Shaping a minibinder to the mixed surface of a CoA pyrophosphatase

A surface that mixes aromatic rings, prolines and charged groups makes competing demands on a binder, which must cover nonpolar atoms without stranding polar ones away from water. The target here, a CoA pyrophosphatase from Psychroflexus, presents such a surface to a 75-residue minibinder. Nothing has been tested at the bench, and all structures and effects on binding are computed.

Target sequence: MDFSLFKNLVAKIRKNPLPGRDAHAIMTHESRRKELLALNFTDLEAKLASVMVLVYPNQQGKACIALIRRNKYPGVHSNQIGLPGGAYEKTDVNEEFTALRETEEEIGVPSEKIEVIQALTPLYIPPSNFLVSPFLGCCNELPNFIPQVTEVEEILEISLADLLAEECIQFKEVSSAYIKKTKVKCFYLLDEIVWGATAMVLSELKAILKSEN

Starting binder: GILFEDLFEPLSGYIYDVVEEYADQDDDGDIDEILEEIIEVAEENGFDVDKFDEEDYEFIYNYAKRLYKALKKRR

Predicted structure:
């Protein structure tokens, strides 16, 4: 997908209703479907966080999104692939500002270079008790990425064409301390397994872009 | 960010199902009974419950409580 084509869709993206939790459910375990579709997560007294789906042109003018591979921490983390983002801070004026601030901190893209297009459907992460507000944004030119080296091991530049292809939807084994050889439904992109909350957000973006083409 | 989360993905759905059953009752649920049933359902669905540590039980307990409160409120 050319970035110019993506930009031509922005007006429709702003107007059209979001696919919502149905899109999230496509990329989650079946056992969570009732939970995801029925529960009003604002009643859970959750901590707030925001993430950014940042769309930009690569050197060839193709639309890409920025994901991050986070650094390993002892005993807790795998090389899980996520979106730029983080926890709401009391000095943030709103959740959109949280997304912009964390994107600048983690991948070095100045907030003034980002046009926020749309608030996407919020999602809840039970283990951490976060309610996550995702935002779709864009840059008009290829960013000069500067990873925050204590938190970000690598920035991954994913083409929207690869995300929109059906071939990226796969079932892959992941290691779990509690269930060995668990398979998860994922987006398999750049030889990375993108699953869980990140895949839920990208599933909604995929649904938005497939409806608009 | 670092939003750690998803190793428990199927478990959160099982927790929801158990808590929903208790929240549909007129009487207040006993959290210890709810937790016992969650552990049983997790084991039936392939979890090695003997490997659950204190943080895992804290997650299960805290999420079950939040769900119970939320689902009772919606009745």
């Amino acid at each position: 997908m050319d970035f110019s084509l993506f930009k031509n869709l922005v007006a429709k993206i702003r107007k059209n209703p979001l696919p919502g939790r149905d899109a999230h459910a496509i990329m989650t375990h079946e056992s969570r479907r009732k939970e995801l579709l029925a529960l009003n997560f604002t009643d859970l007294e959750a901590k707030l966080a925001s993430v950014m789906v940042l769309v930009y042109p690569n050197q060839q003018g193709k639309a890409c999104i920025a994901l991050i591979r986070r650094n390993k921490y002892p005993g807790v983390h795998s090389n899980q692939i996520g979106l730029p983002g983080g926890a709401y801070e009391k000095t943030d004026v709103n959740e959109e500002f949280t997304a912009l601030r964390e994107t600048e901190e983690e991948i070095g893209v100045p907030s003034e270079k980002i046009e926020v297009i749309q608030a996407l459907t919020p999602l809840y992460i039970p283990p951490s008790n976060f309610l996550v507000s995702p935002f779709l944004g864009c840059c008009n030119e290829l960013p000069n990425f500067i990873p925050q080296v204590t938190e970000v091991e690598e920035i991954l530049e994913i083409s929207l064409a690869d995300l929109l292809a059906e071939e990226c939807i796969q079932f892959k084994e992941v290691s779990s301390a509690y269930i060995k050889k668990t398979k998860v439904k994922c987006f398999y992109l750049l030889d990375e397994i993108v699953w869980g909350a990140t895949a839920m957000v990208l599933s909604e973006l995929k649904a938005i872009l497939k409806s608009e083409n | 960010g670092i939003l750690f989360e998803d190793l428990f993905e199927p478990l959160s759905g099982y927790i929801y199902d158990v808590v929903e059953e208790y929240a549909d009752q007129d009487d207040d649920g006993d959290i210890d009974e709810i937790l016992e049933e969650i552990i049983e359902v997790a084991e039936e669905n392939g979890f090695d419950v003997d490997k659950f540590d204190e943080e895992d039980y804290e997650f299960i307990y805290n999420y079950a409580k939040r769900l119970y409160k939320a689902l009772k409120k919606r009745r």

Initially, the binder's first helix lies against target His29, Ser31, Arg32, Pro127 and Trp195. A loop meets target Tyr178 and Ile179, and the third helix crosses target Glu35, Tyr124 and Pro126. Each design is made from the best design so far, and only improvements are carried forward.

Gly1Val with Tyr63Phe likely gives a poorer binder than the starting design. Valine rests against target Gly86 but loses glycine's backbone hydrogen bonds to target Gly85 and Glu106. In the third helix, phenylalanine still covers target Tyr124 and Pro126 but lacks the hydroxyl that bonds to Glu35. Either loss could be responsible.

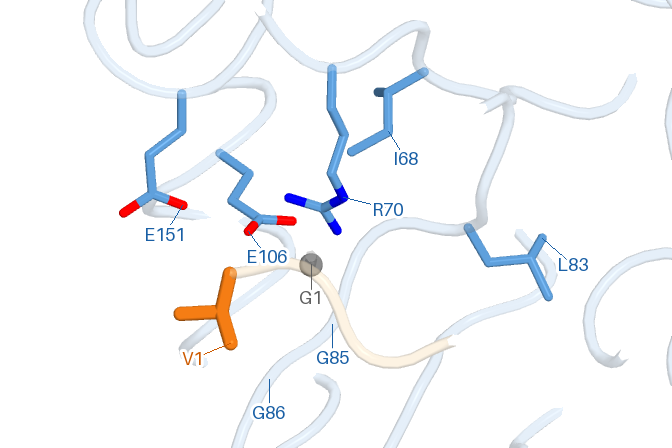
Gly1Val, with the old residue in gray, the new in orange, and target residues including Gly85, Gly86 and Glu106 in blue. These views use one predicted model apiece and draw its polar contacts as dashes; the text follows the consensus of the predictions, so the two can differ.

Gly1Leu with Glu9Ser amounts to a neutral change in predicted binding. Leucine also gives up the terminal hydrogen bonds, suggesting that they are dispensable. In the first helix, Glu9 lies against target Thr28, His29 and Arg32 and bonds to the His29 backbone, whereas the shorter serine only grazes Arg32 and Trp195.

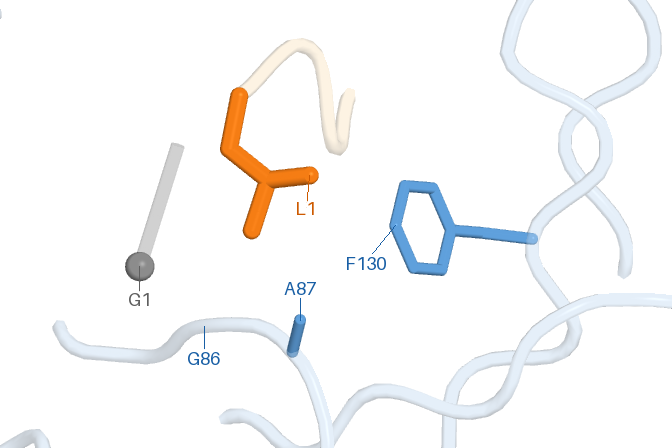
Gly1Leu near target Gly86, Ala87 and Phe130, with the old binder laid onto the new pose.

In the design with Asp6Gln and Lys73Arg, the modelled interaction is preserved. Glutamine in the first helix makes fuller contact with target Trp195, while arginine in the third loses lysine's salt bridge to target Asp43. These effects may cancel, or both may be small.

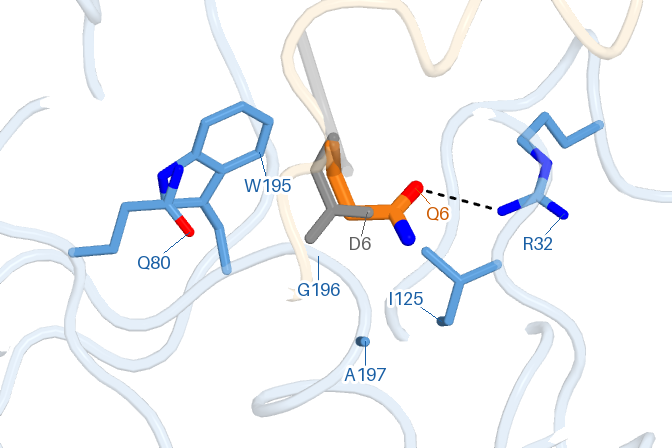
Asp6Gln beside target Trp195, Gly196 and Ala197.

According to the prediction, a design combining Glu9Ser, Phe47Tyr and Arg74Ala binds about as well as the start. Serine again sheds most of glutamate's contacts, the loop tyrosine meets target Tyr178 and Ile179 as phenylalanine does, and alanine loses a hydrogen bond to the backbone of target Ala38. Neither Glu9 nor Arg74 of the binder appears essential.

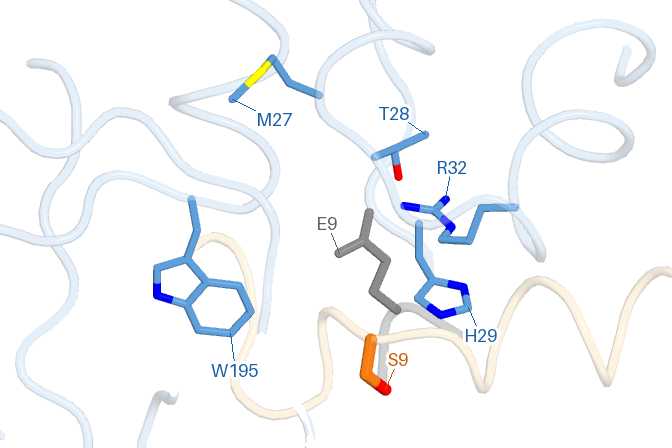
Glu9Ser near target Thr28, His29 and Arg32.

Glu9Met with Pro10Ile likely makes a better binder than the start. Methionine keeps contact with target Arg32 but exchanges Thr28 and His29 for the nonpolar Ile125, Pro127 and Ala197. Isoleucine retains proline's contact with target His29 and backbone bond to Ser31, and adds Trp195. Greater hydrophobic burial is a plausible cause, though the credit cannot be divided. Both changes are carried forward.

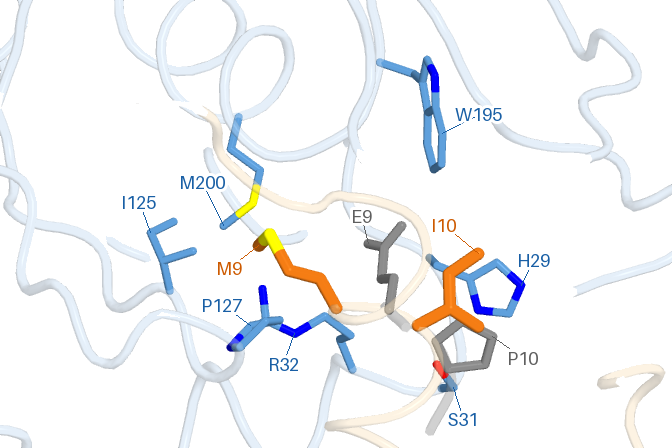
Glu9Met and Pro10Ile among target His29, Arg32, Ile125, Pro127 and Trp195.

Together, Glu20Thr, Asp48Glu and Tyr63Phe are a predicted setback from this new best design. Threonine loses the first helix's salt bridge to target Lys34, and phenylalanine again forfeits the bond to target Glu35. The loop glutamate keeps its backbone bond to target Tyr178 and adds contact with Tyr178 and Lys180, apparently too little to compensate.

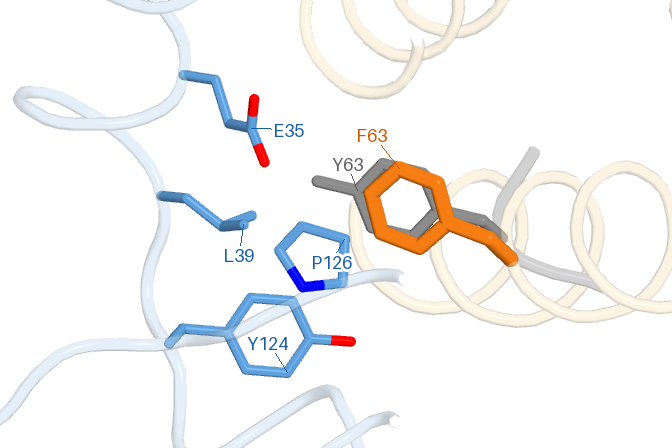
Tyr63Phe beside target Glu35, Leu39, Tyr124 and Pro126.

With Phe47Ile and Asp48Ala, the computed interaction weakens. Isoleucine still touches target Ile179, and alanine keeps the backbone bond to target Tyr178 while resting against that residue. However, binder Gly46 loses its backbone pairing with target Lys180, so the cost may lie in how the loop sits.

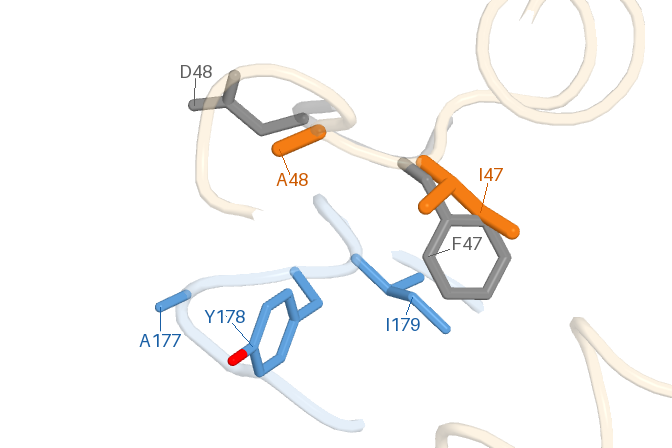
Phe47Ile and Asp48Ala alongside target Ala177, Tyr178 and Ile179.

The design carrying Glu5Thr, Ile10Leu and Tyr63Lys is predicted to bind far worse than the best design so far. Beforehand, binder Glu5 bonds to target His77, binder Ile10 touches target His29 and Trp195, and binder Tyr63 engages target Glu35, Tyr124 and Pro126. The altered binder cannot be placed reliably, leaving no new contacts to explain the decline.

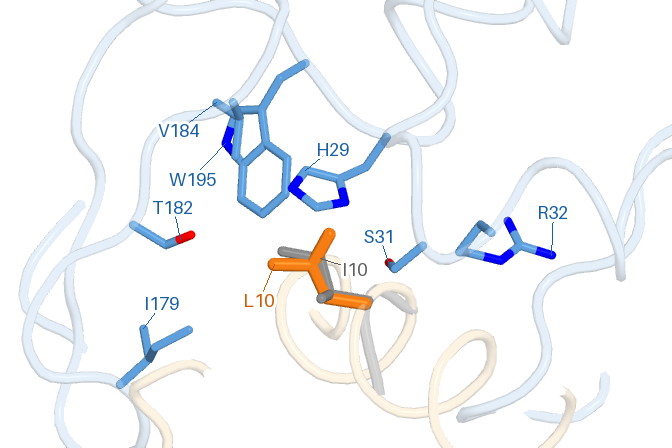
Ile10Leu with target His29, Ser31, Arg32 and Trp195.

Phe52Leu with Tyr63Lys likely yields a much poorer binder, again without a dependable bound arrangement. The changes remove a loop ring that lies on target Tyr178 and a helix ring that lies on target Tyr124 and Pro126. Suspicion falls on the lysine, shared with the previous design: its charge could suit target Glu35, but it offers no flat face.

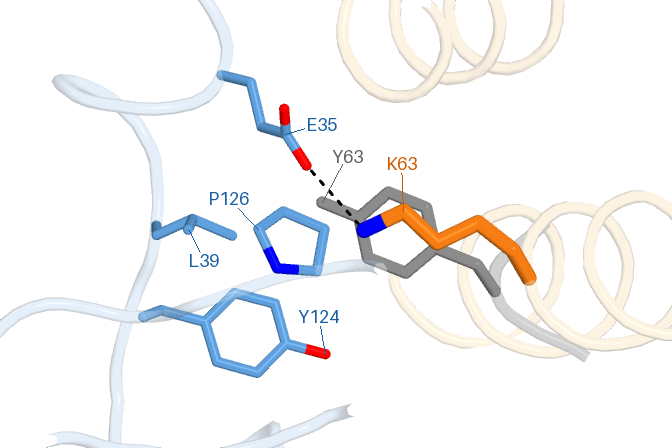
Tyr63Lys with target Glu35, Leu39, Tyr124 and Pro126.

For Asp17Ser, Arg66Met and Lys73Asp, the predicted net effect is neutral. Serine drops a salt bridge to target Lys34, and methionine keeps arginine's contact with target Leu44 but not Asn129. Binder position 73 has no stable partner before or after. These polar helix positions seem tolerant.

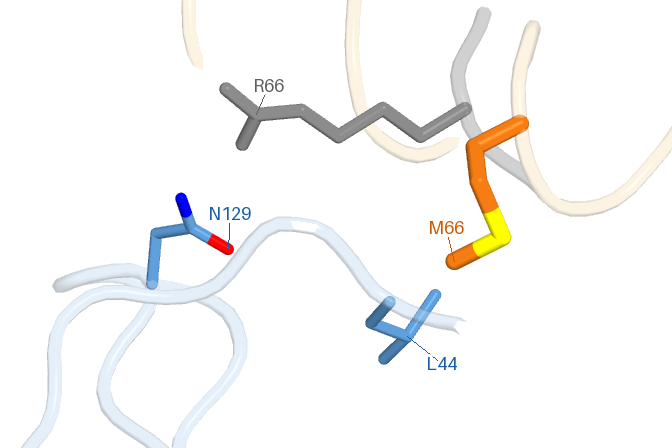
Arg66Met near target Leu44 and Asn129.

In the design with Met9Glu and Asp17Asn, the interaction is expected to weaken. Glutamate forms a salt bridge with target Arg32 and still touches Pro127, but leaves Ile125 and Ala197. Asparagine loses the bridge to target Lys34. Since the previous design tolerates that loss, removing methionine is the likelier cause, and a charge pair seems a poor substitute for its nonpolar contacts.

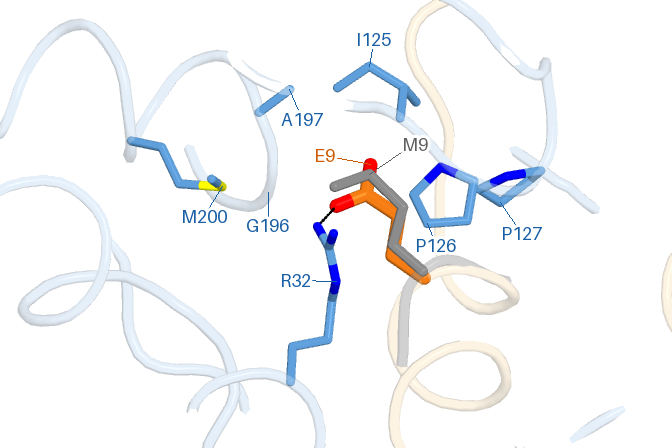
Met9Glu among target Arg32, Ile125, Pro127 and Ala197.

With Gly1Arg, Ser12Glu and Lys51Phe, predicted binding is far worse than in the best design so far. Arginine bonds to target Tyr178 in place of glycine's backbone bonds to Glu106 and Glu151, and the loop phenylalanine extends lysine's contact with target Tyr178 to Ala177. Binder Ser12 hydrogen-bonds to both target Arg32 and Glu35, whereas glutamate pairs only with Arg32. Repulsion from Glu35 is plausible, although this change is not isolated.

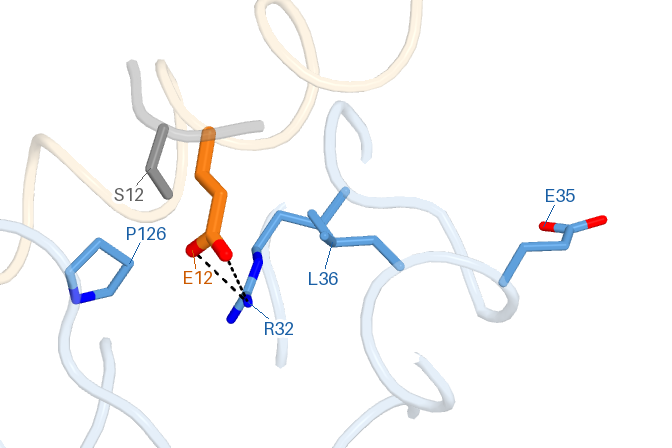
Ser12Glu beside target Arg32, Glu35, Leu36 and Pro126.

Ile2His with Leu7Gln likely produces a poorer binder. Near the terminus, histidine settles against target Tyr73, abandoning Gly86, Phe130 and a backbone bond to Arg70. In the first helix, glutamine trades leucine's contacts with target His77, Ile179 and Trp195 for a hydrogen bond to Gln80. Lost nonpolar coverage may explain the result.

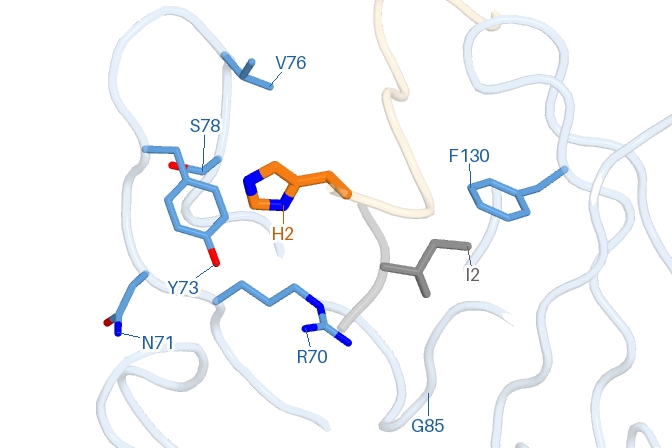
Ile2His near target Arg70, Tyr73 and Phe130.

Met9Ile with Tyr63Met is a large predicted setback. The shorter, branched isoleucine touches target Arg32 and Pro127 but misses Ile125 and Ala197. Methionine at binder position 63 retains target Pro126 while losing Tyr124 and the bond to Glu35. Hydrophobic character without the matching shape appears insufficient at one or both positions.

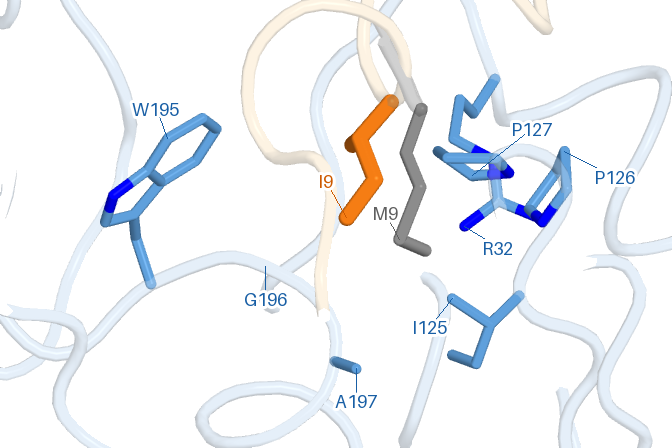
Met9Ile among target Arg32, Ile125, Pro127 and Ala197.

With Ile10Ser and Gly13His, the modelled interaction weakens greatly, and no credible placement emerges. Serine removes the hydrocarbon that meets target His29 and Trp195. Histidine adds bulk where glycine just brushes target Ser31, Arg32 and Glu35. Lost burial and crowding are both possible, but there are no new contacts to distinguish them.

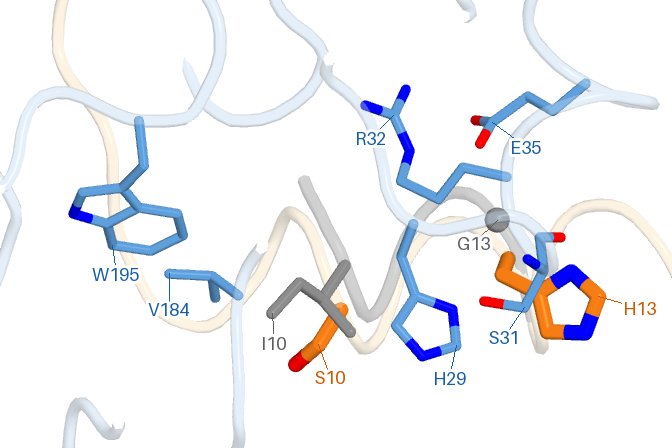
Ile10Ser and Gly13His with target His29, Ser31, Arg32, Glu35 and Trp195.

The design combining Phe4Lys, Asp48Leu and Ala70Ile is predicted to bind better than the best design so far. Binder position 4 leaves target Ile125 and Ala197 to lie against Tyr178 and hydrogen-bond to it. Leucine preserves the loop's backbone bond while covering target Tyr178, Ile179 and Lys180, and isoleucine makes fuller contact with target Asp43. The binder's amino terminus also shifts toward target Val174 and Trp195. Closer enclosure of Tyr178 may help, but no change is isolated, and all three are kept.

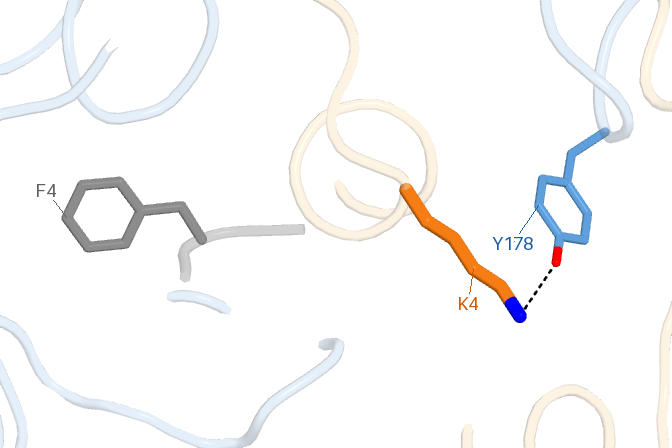
Phe4Lys beside target Tyr178, with the old binder laid onto the new pose.

The best design overall therefore carries Phe4Lys, Glu9Met, Pro10Ile, Asp48Leu and Ala70Ile. It is predicted to bind far better than the start, with a confidently modelled interface.

Final binder: GILKEDLFMILSGYIYDVVEEYADQDDDGDIDEILEEIIEVAEENGFLVDKFDEEDYEFIYNYAKRLYKILKKRR

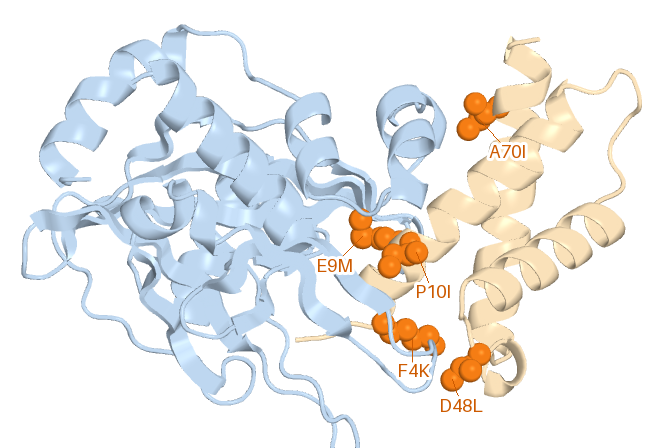
The final complex, with the target pale blue, the binder pale orange and side chains that differ from the start as orange spheres.

Against this target, the predictions favor a first helix with well-fitted nonpolar side chains: a long, flexible methionine at binder position 9 to reach target Ile125, Pro127 and Ala197, and aliphatic residues at positions 7 and 10 against target Trp195. They favor keeping binder Ser12 and Gly13 small near target Arg32 and Glu35. In the third helix, Tyr63 offers both a ring for target Tyr124 and Pro126 and a hydroxyl for Glu35. Every design replacing it fares worse, though always alongside other changes.

Along target Tyr178 to Lys180, the favored arrangement preserves backbone pairing through binder positions 46 and 48, with Phe47, Leu48 and Lys4 supplying side-chain contact. Binder positions 17, 66, 73 and 74 appear more forgiving. The predictions argue against polar replacements at binder positions 7, 9 and 10, added charge or bulk at 12 and 13, and giving up close nonpolar contact merely to gain a salt bridge.